# Substitutions in a minibinder against Finegoldia Csm2

Target, the CRISPR system Cms protein Csm2 from Finegoldia (possibly one domain): MYLNNELNKLKESLDKENKRANGKSTISFTIENNLKDEFKDICERNNSDMKNEIISFIKTTVEKEKQKMIDNNNKLKNIAEEITEKFKKLDKDSQQYIINRISICRPTEKGDNDFLEIIKDVFNANNIDISEKINSVEDKAMFVTFLKMFMYNASL

Starting design, an 81-residue minibinder: EDPFEQLLDIAARLLKQLADNHLIDRDVFEELLELIQKAQDAESEDERKKYLKKIFKKLFEMGGFFTDPEDVTFIEAFLDA

The two are predicted to dock like this:
Amino acid sequence: MYLNNELNKLKESLDKENKRANGKSTISFTIENNLKDEFKDICERNNSDMKNEIISFIKTTVEKEKQKMIDNNNKLKNIAEEITEKFKKLDKDSQQYIINRISICRPTEKGDNDFLEIIKDVFNANNIDISEKINSVEDKAMFVTFLKMFMYNASL
Amino acid sequence: EDPFEQLLDIAARLLKQLADNHLIDRDVFEELLELIQKAQDAESEDERKKYLKKIFKKLFEMGGFFTDPEDVTFIEAFLDA
């Protein structure tokens, strides 16, 4: 029920984006004449034009931001794998304590924070400090998802 | 709590993050909605596992971090607990 409502909201947003993506629109801005003239001259020397160079920059900028998201996801995955290797070295009681909390800590902002605090507490009790690695993570939702997946699989 | 509902919540969260970052287009989103509906309508746990694996495999591929077929084996263990 809650899930279906969130999915419907997301579908409505994507429907709006899809309708716009099938069309075109104009970008307008004001620039100093001498700067515009210099940019035009440079583009023409390179067998291009101002429009194509601006569009190319926009495309590159969009692709770079998408690649940053992908790179960040891989960084989070690697950190979660590193922590999971340390989890494998905990005694079975400590492992089981964490595993029992995977299903209790729901995938919400509060549940993610609660799960990370549990992880920190268990590792600190075993003299393993992972607080710096966890505190460096900005996307806790993705990170906790990786931790839960890898730790549960490693406990089998 | 219900492990199936938790996995669907995780999937929806991943889907929203990918969509917000423009990593998923409309056609892929529709495919994922159909898979989620099939998982919710499944009559057996084996069918639920099958559709959940397809959902997470697609989400990981779209997020650029799916590098190992075993990345989705956790679903069986999560549901069996």

The site is mostly helical, with some loop residues, and mixes nonpolar and charged side chains. Nothing here is measured: all structures and effects on binding are a model's predictions.

Each variant is built on the running best and compared with it. Substituted residues belong to the binder, and the residues they contact belong to the target.

## Tyrosine in place of His22, leucine in place of Phe74

His22 lies in a loop and Phe74 in helix 4. Their contacts are unknown because the starting design cannot be placed reliably on the target. By the model, this variant is less likely to bind, and the starting design is retained. The variant's placement is also uncertain, so contacts offer no explanation.

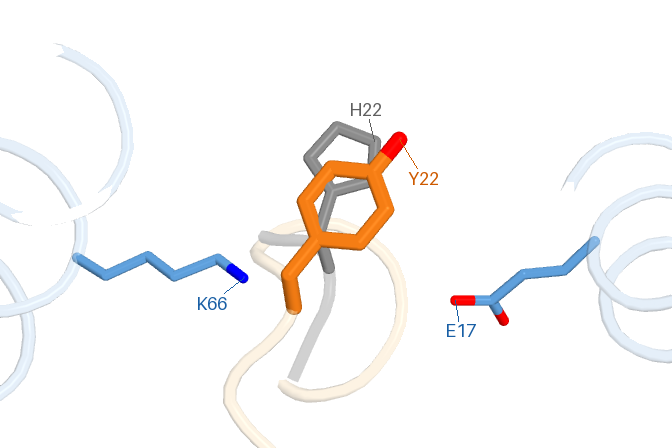
Tyrosine in place of His22 with target Glu17 and Lys66; close-ups show old side chains gray, new ones orange and target residues blue. Here and below, any dashes link polar atoms that lie close in one sampled model; the text goes by what most predictions agree on, which may be fewer bonds.

## Histidine in place of Gln6, tryptophan in place of Phe74

Neither Gln6, in helix 1, nor Phe74 has assignable contacts. The model finds this variant more likely to bind, and it becomes the running best. A defined pose emerges: His6 packs against Ser103, Arg106 and Pro107 and hydrogen-bonds to Arg106 and Lys148, while Trp74 rests on Met149, Tyr152 and Asn153. Either ring, or both, may anchor the binder.

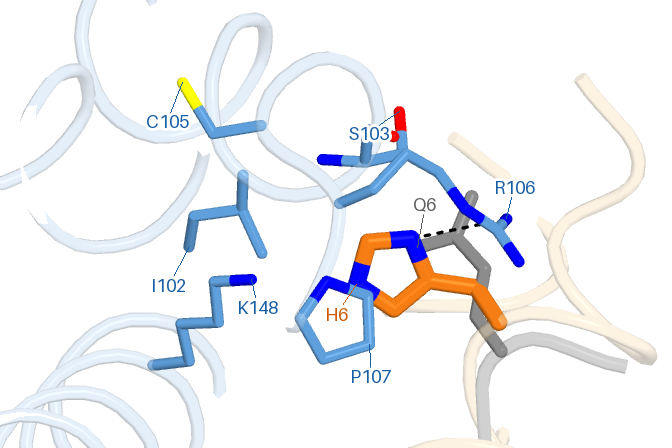
Histidine in place of Gln6 with target Ser103, Arg106, Pro107 and Lys148.

## Asparagine in place of Arg13

Arg13, in helix 1, forms a salt bridge with Asp112, hydrogen-bonds to the Pro107 backbone and packs against Pro107 and Ala141. Binding is less likely with asparagine, by the model, so arginine stays. The pose becomes uncertain, probably because a short, neutral side chain supplies neither arginine's reach nor its charge.

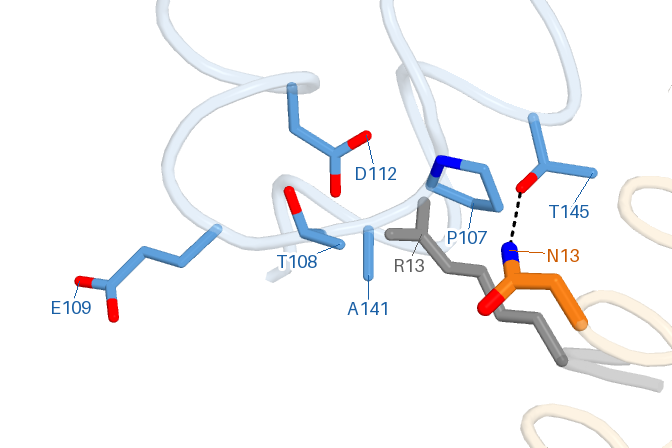
Asparagine in place of Arg13 with target Pro107, Asp112 and Ala141.

## Glycine in place of Ala19, aspartate in place of Phe78

Ala19, in helix 1, touches Leu10 and Leu14; Phe78, in helix 4, lies against Ile102, Ser103 and Tyr152. The model rates the variant less likely to bind, and it is dropped. No reliable pose remains. Glycine may loosen the helix, and aspartate may bring an unwelcome charge to a largely nonpolar patch.

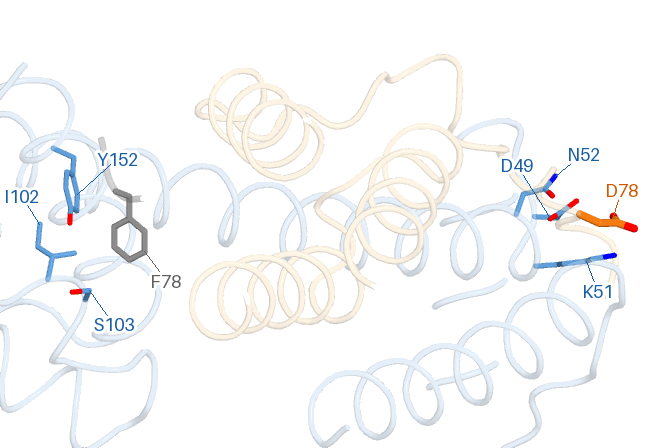
Aspartate in place of Phe78, laid onto the earlier pose, with target Ile102, Ser103 and Tyr152.

## Isoleucine in place of Arg26, methionine in place of Phe78

Arg26, in helix 2, pairs with Asp15 and touches Asn18, but sits near the similarly charged Lys11. Phe78 covers Ile102, Ser103 and Tyr152. The variant is about as likely to bind, by the model, and is not adopted. Ile26 packs against Leu14, Asp15 and Asn18, while Met78 keeps only Tyr152. New packing and relief of repulsion may offset the lost contacts.

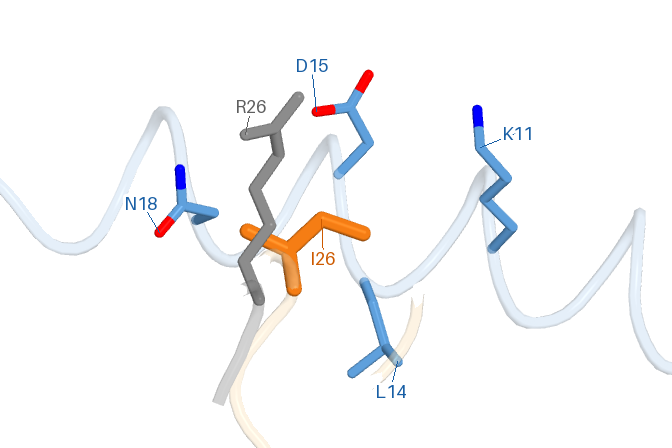
Isoleucine in place of Arg26 with target Lys11, Leu14, Asp15 and Asn18.

## Tyrosine in place of His6, leucine in place of Asp20

His6 lies against Ser103, Arg106 and Pro107 and hydrogen-bonds to Arg106 and Lys148; Asp20, in helix 1, has no persistent contact. The modelled likelihood of binding hardly moves, and the running best stands. Tyr6 retains the packing and the Lys148 bond and reaches the Ile102 backbone, suggesting that another polar ring can serve. Leu20 only grazes Leu10.

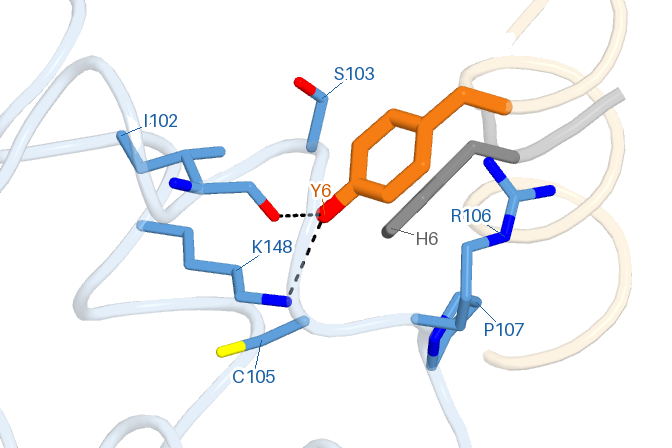
Tyrosine in place of His6 with target Ile102, Arg106, Pro107 and Lys148.

## Glutamate in place of Asp9, valine in place of Phe65

Asp9, in helix 1, forms a salt bridge with Arg106. Loop residue Phe65 contacts Asn73, Met142 and Phe146. By the model, the pair makes binding more likely, and both substitutions are carried forward. Glu9 keeps the bridge and adds packing against Pro107, while Val65 gives up Met142. Glutamate's extra length may help, although the smaller loop residue could also contribute.

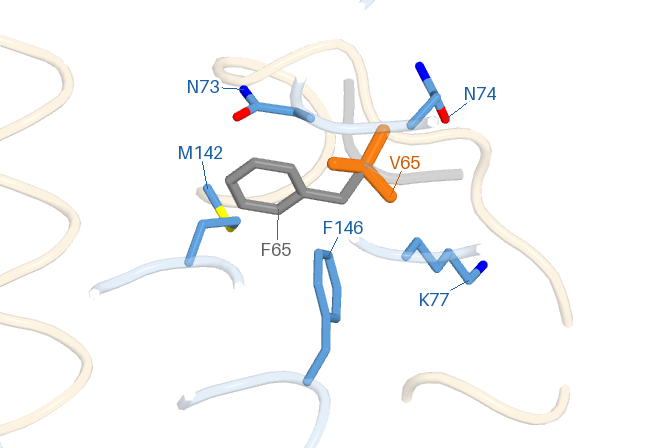
Valine in place of Phe65 with target Asn73, Met142 and Phe146.

## Arginine in place of Phe60, tryptophan in place of Phe66

Phe60, in helix 3, sits on Met142, Phe146 and Met149. Loop residue Phe66 touches Asn74 and hydrogen-bonds through its backbone to Asn74 and Lys77. This variant is far less likely to bind, by the model, and is discarded. Its pose is unresolved. A charge on that hydrophobic patch is a plausible cause, though tryptophan may also disturb the loop.

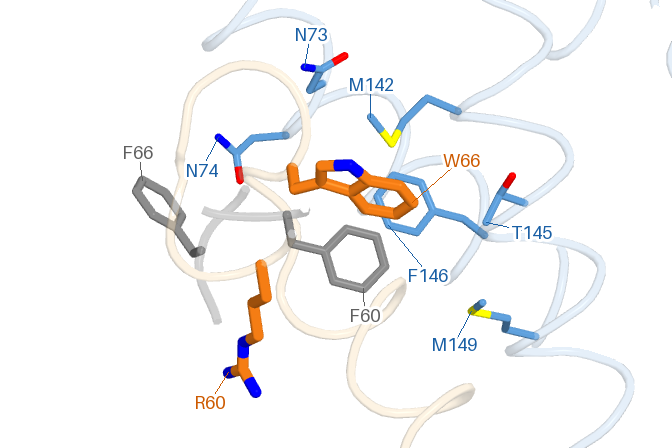
Arginine in place of Phe60 and tryptophan in place of Phe66, laid onto the earlier pose, with target Asn74, Met142, Phe146 and Met149.

## Glutamine in place of Arg13, alanine in place of Phe78

Arg13 now bonds to the Thr108 backbone, pairs with Asp112 and packs against Pro107, Thr108 and Ala141. Phe78 contacts Ile102 and Tyr152. The model makes binding much less likely, and neither substitution is kept. The binder shifts, with Gln13 just brushing Pro107 and Ala78 making no lasting contact. Two anchors appear to be lost at once.

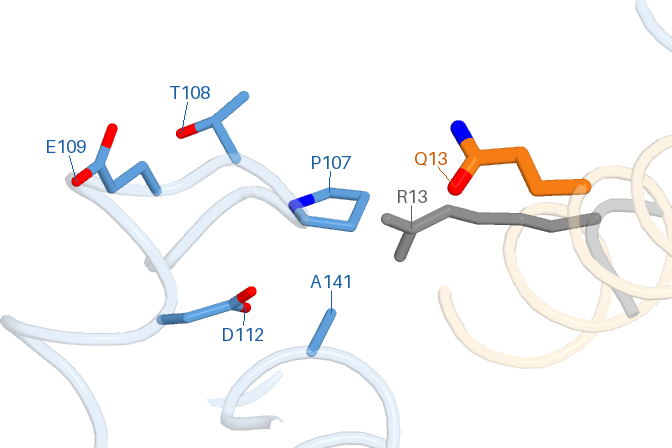
Glutamine in place of Arg13 with target Pro107, Thr108, Asp112 and Ala141.

## Glutamine in place of Glu1

Glu1, at the binder's amino terminus, makes only marginal contact with Ser103 and Arg106. With glutamine the design is more likely to bind, by the model, and becomes the running best. Gln1 packs against Arg106, and the binder's His6 and Ala77 gain hydrogen bonds to the Ile102 backbone and Tyr152, respectively. Closer seating may explain the gain; charge pairing with Arg106 would instead favor glutamate.

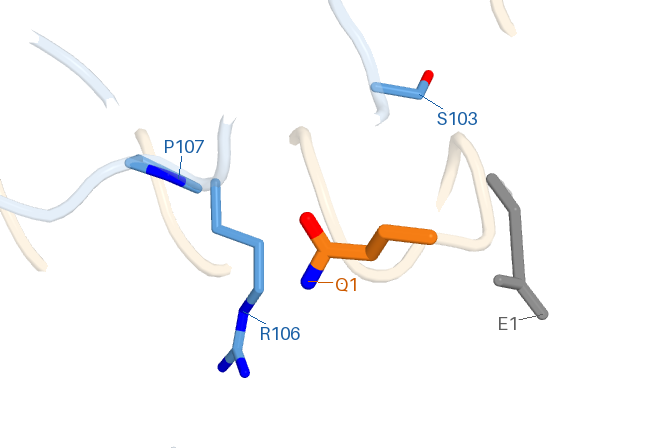
Glutamine in place of Glu1 with target Ser103, Arg106 and Pro107.

## Methionine in place of Gln1, valine in place of Ala19

Gln1 rests on Arg106, and Ala19 on Leu10 and Leu14. The predicted likelihood of binding falls sharply, so the running best is unchanged. Met1 still touches Arg106, Val19 loses Leu14, and the binder's His6 loses its Ile102 bond. Branched valine may suit helix 1 poorly, but these modest contact changes do not explain so large a drop.

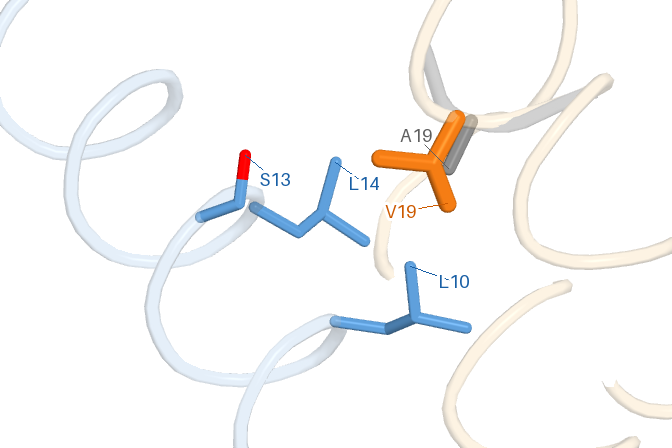
Valine in place of Ala19 with target Leu10, Ser13 and Leu14.

## Tryptophan in place of His6, alanine in place of Leu33

His6 hydrogen-bonds to Lys148 and the Ile102 backbone and packs against Ser103, Arg106 and Pro107. Leu33, in helix 2, contacts Leu7 and Lys11. By the model, the variant is far less likely to bind, and it is set aside. Trp6 lies against Ile102, Ser103, Lys148 and Tyr152 without either hydrogen bond, and Ala33 scarcely reaches Leu7. Lost polar bonds and lost packing may both matter.

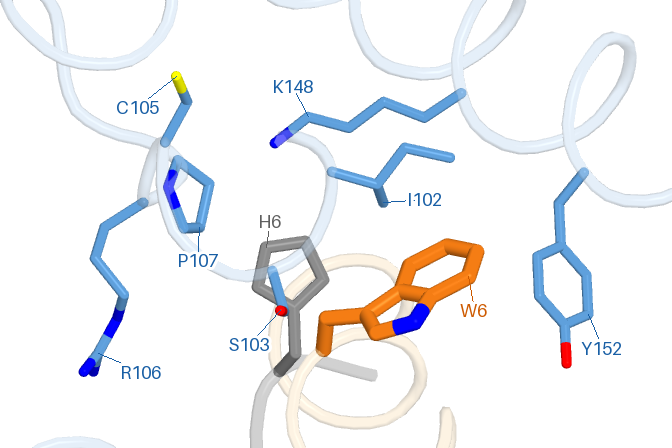
Tryptophan in place of His6 with target Ile102, Ser103, Lys148 and Tyr152.

## Leucine in place of Val65, isoleucine in place of Ala77

Val65 touches Asn73, Lys77 and Phe146. Ala77, in helix 4, contacts Leu156 and bonds through its backbone to Tyr152. The model judges binding less likely, and the smaller residues stay. Leu65 adds Asn74, while Ile77 packs against Tyr152 but loses the hydrogen bond. The added bulk may hold the surfaces apart, as the binder's Phe60 also loses Thr145.

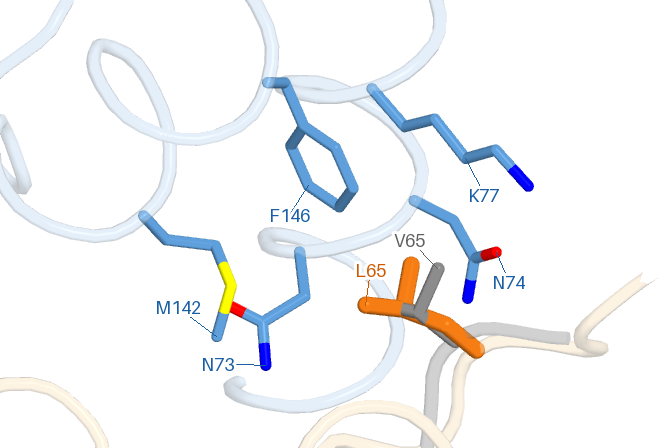
Leucine in place of Val65 with target Asn73, Asn74, Lys77 and Phe146.

## Arginine in place of His22

His22 hydrogen-bonds to Lys66 through its backbone. Arginine leaves the design about as likely to bind, by the model, and histidine is retained. Arg22 makes the same bond, which presumably depends little on the side chain.

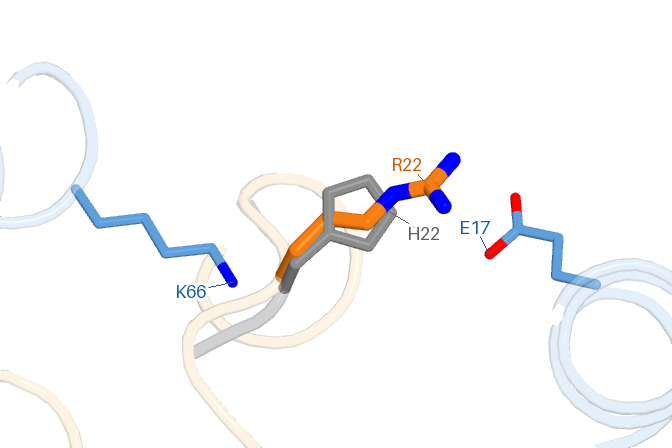
Arginine in place of His22 with target Glu17 and Lys66.

## Valine in place of Ile10, methionine in place of Asp20

Ile10, in helix 1, packs against Pro107 and Thr145; Asp20 skims Leu10. The model sees little change in the likelihood of binding, and the running best remains. Val10 keeps both partners and Met20 finds no stable one, suggesting that valine is large enough and that position 20 contributes little.

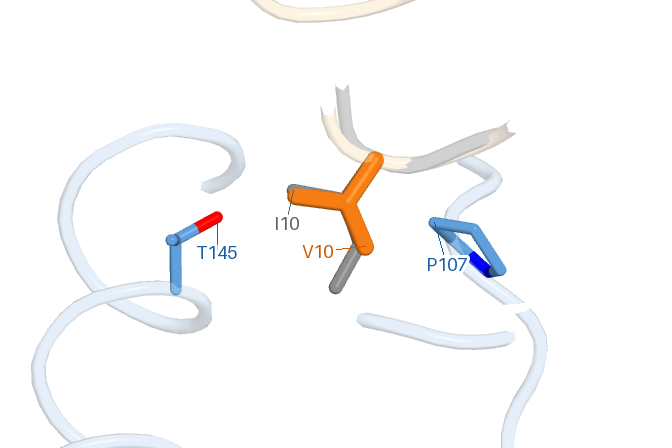
Valine in place of Ile10 with target Pro107 and Thr145.

## Isoleucine in place of Leu8, alanine in place of Gly63

Leu8, in helix 1, touches Leu3, and Gly63, in helix 3, bonds through its backbone to Asn73. This variant is more likely to bind, by the model, and takes over as the running best. Both contacts persist, and the binder's Arg13 and Leu23 gain contacts with the Pro107 backbone and Met69, respectively. Alanine may steady helix 3, but its effect is not separated from isoleucine's.

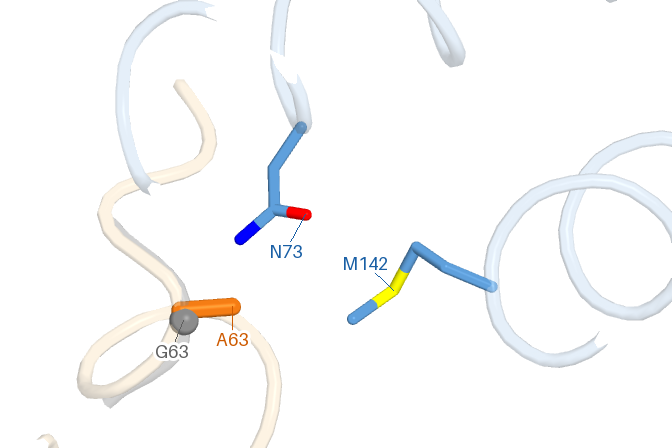
Alanine in place of Gly63 with target Asn73 and Met142.

## Phenylalanine in place of Ile10, tyrosine in place of Phe78

Ile10 contacts Pro107 and Thr145, while Phe78 contacts Ile102 and Tyr152. Binding becomes far less likely, by the model, and the pair is rejected. Phe10 exchanges Thr145 for Lys148, Tyr78 adds Ser103, and the binder's His6 and Arg13 each lose a hydrogen bond. A ring at position 10 may crowd helix 1, though tyrosine's hydroxyl could share the cost.

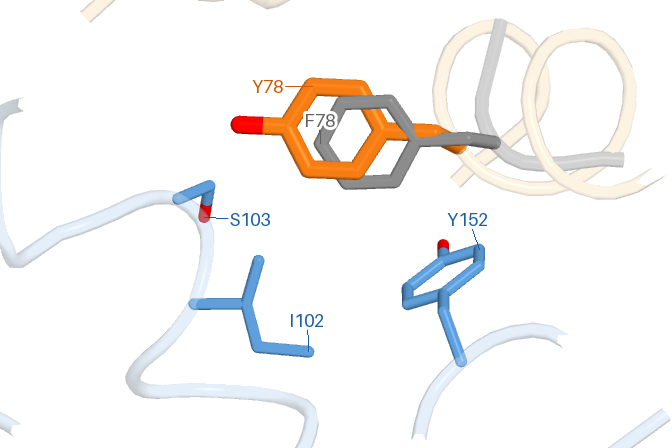
Tyrosine in place of Phe78 with target Ile102, Ser103 and Tyr152.

## Isoleucine in place of Leu33, glutamate in place of Asp71

Leu33 lies on Leu7 and Lys11. Asp71, in helix 4, lightly touches Lys77, Met149 and Phe150. The variant is roughly as likely to bind, by the model, and is not carried forward. Ile33 preserves the packing. Glu71 forms a salt bridge with Lys77 but approaches the target's Glu81, so attraction and repulsion may cancel.

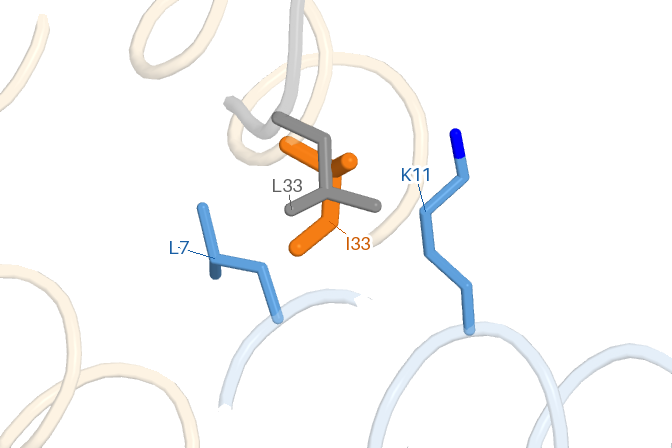
Isoleucine in place of Leu33 with target Leu7 and Lys11.

## The final design

The overall best carries Gln1, His6, Ile8, Glu9, Ala63, Val65 and Trp74. By the model, it is far more likely to bind than the starting design, and its interface is predicted with confidence.

Final sequence: QDPFEHLIEIAARLLKQLADNHLIDRDVFEELLELIQKAQDAESEDERKKYLKKIFKKLFEMAGVFTDPEDVTWIEAFLDA

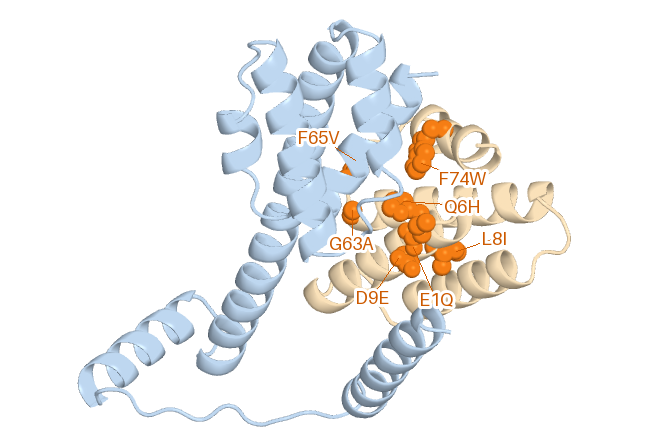
The final complex, with the target pale blue, the binder pale orange and side chains that differ from the start as orange spheres.

## What the target asks of a binder

The predictions favor a first helix that complements the target's loop around Pro107. The clearest requirement is the binder's Arg13, long and positive, reaching Asp112 and the loop backbone. Beside it, they favor glutamine at position 1 and glutamate at 9 against Arg106, histidine or tyrosine at 6 bonding to Lys148, and isoleucine or valine at 10.

Elsewhere the favored side chains are nonpolar: the binder's Phe60 on Phe146 and Met149, Trp74 on Met149, Phe78 on Ile102 and Tyr152, and leucine or isoleucine at 33 on Leu7. Compact residues appear to suit positions 19, 63, 65 and 77, while 20 and 22 seem tolerant.

The predictions argue against short, neutral replacements for Arg13, charges on the hydrophobic patches, alanine at 33 or 78, tryptophan at 6 and phenylalanine at 10. Apart from the preferences at positions 1, 13 and 22, these inferences rest on paired substitutions and remain tentative.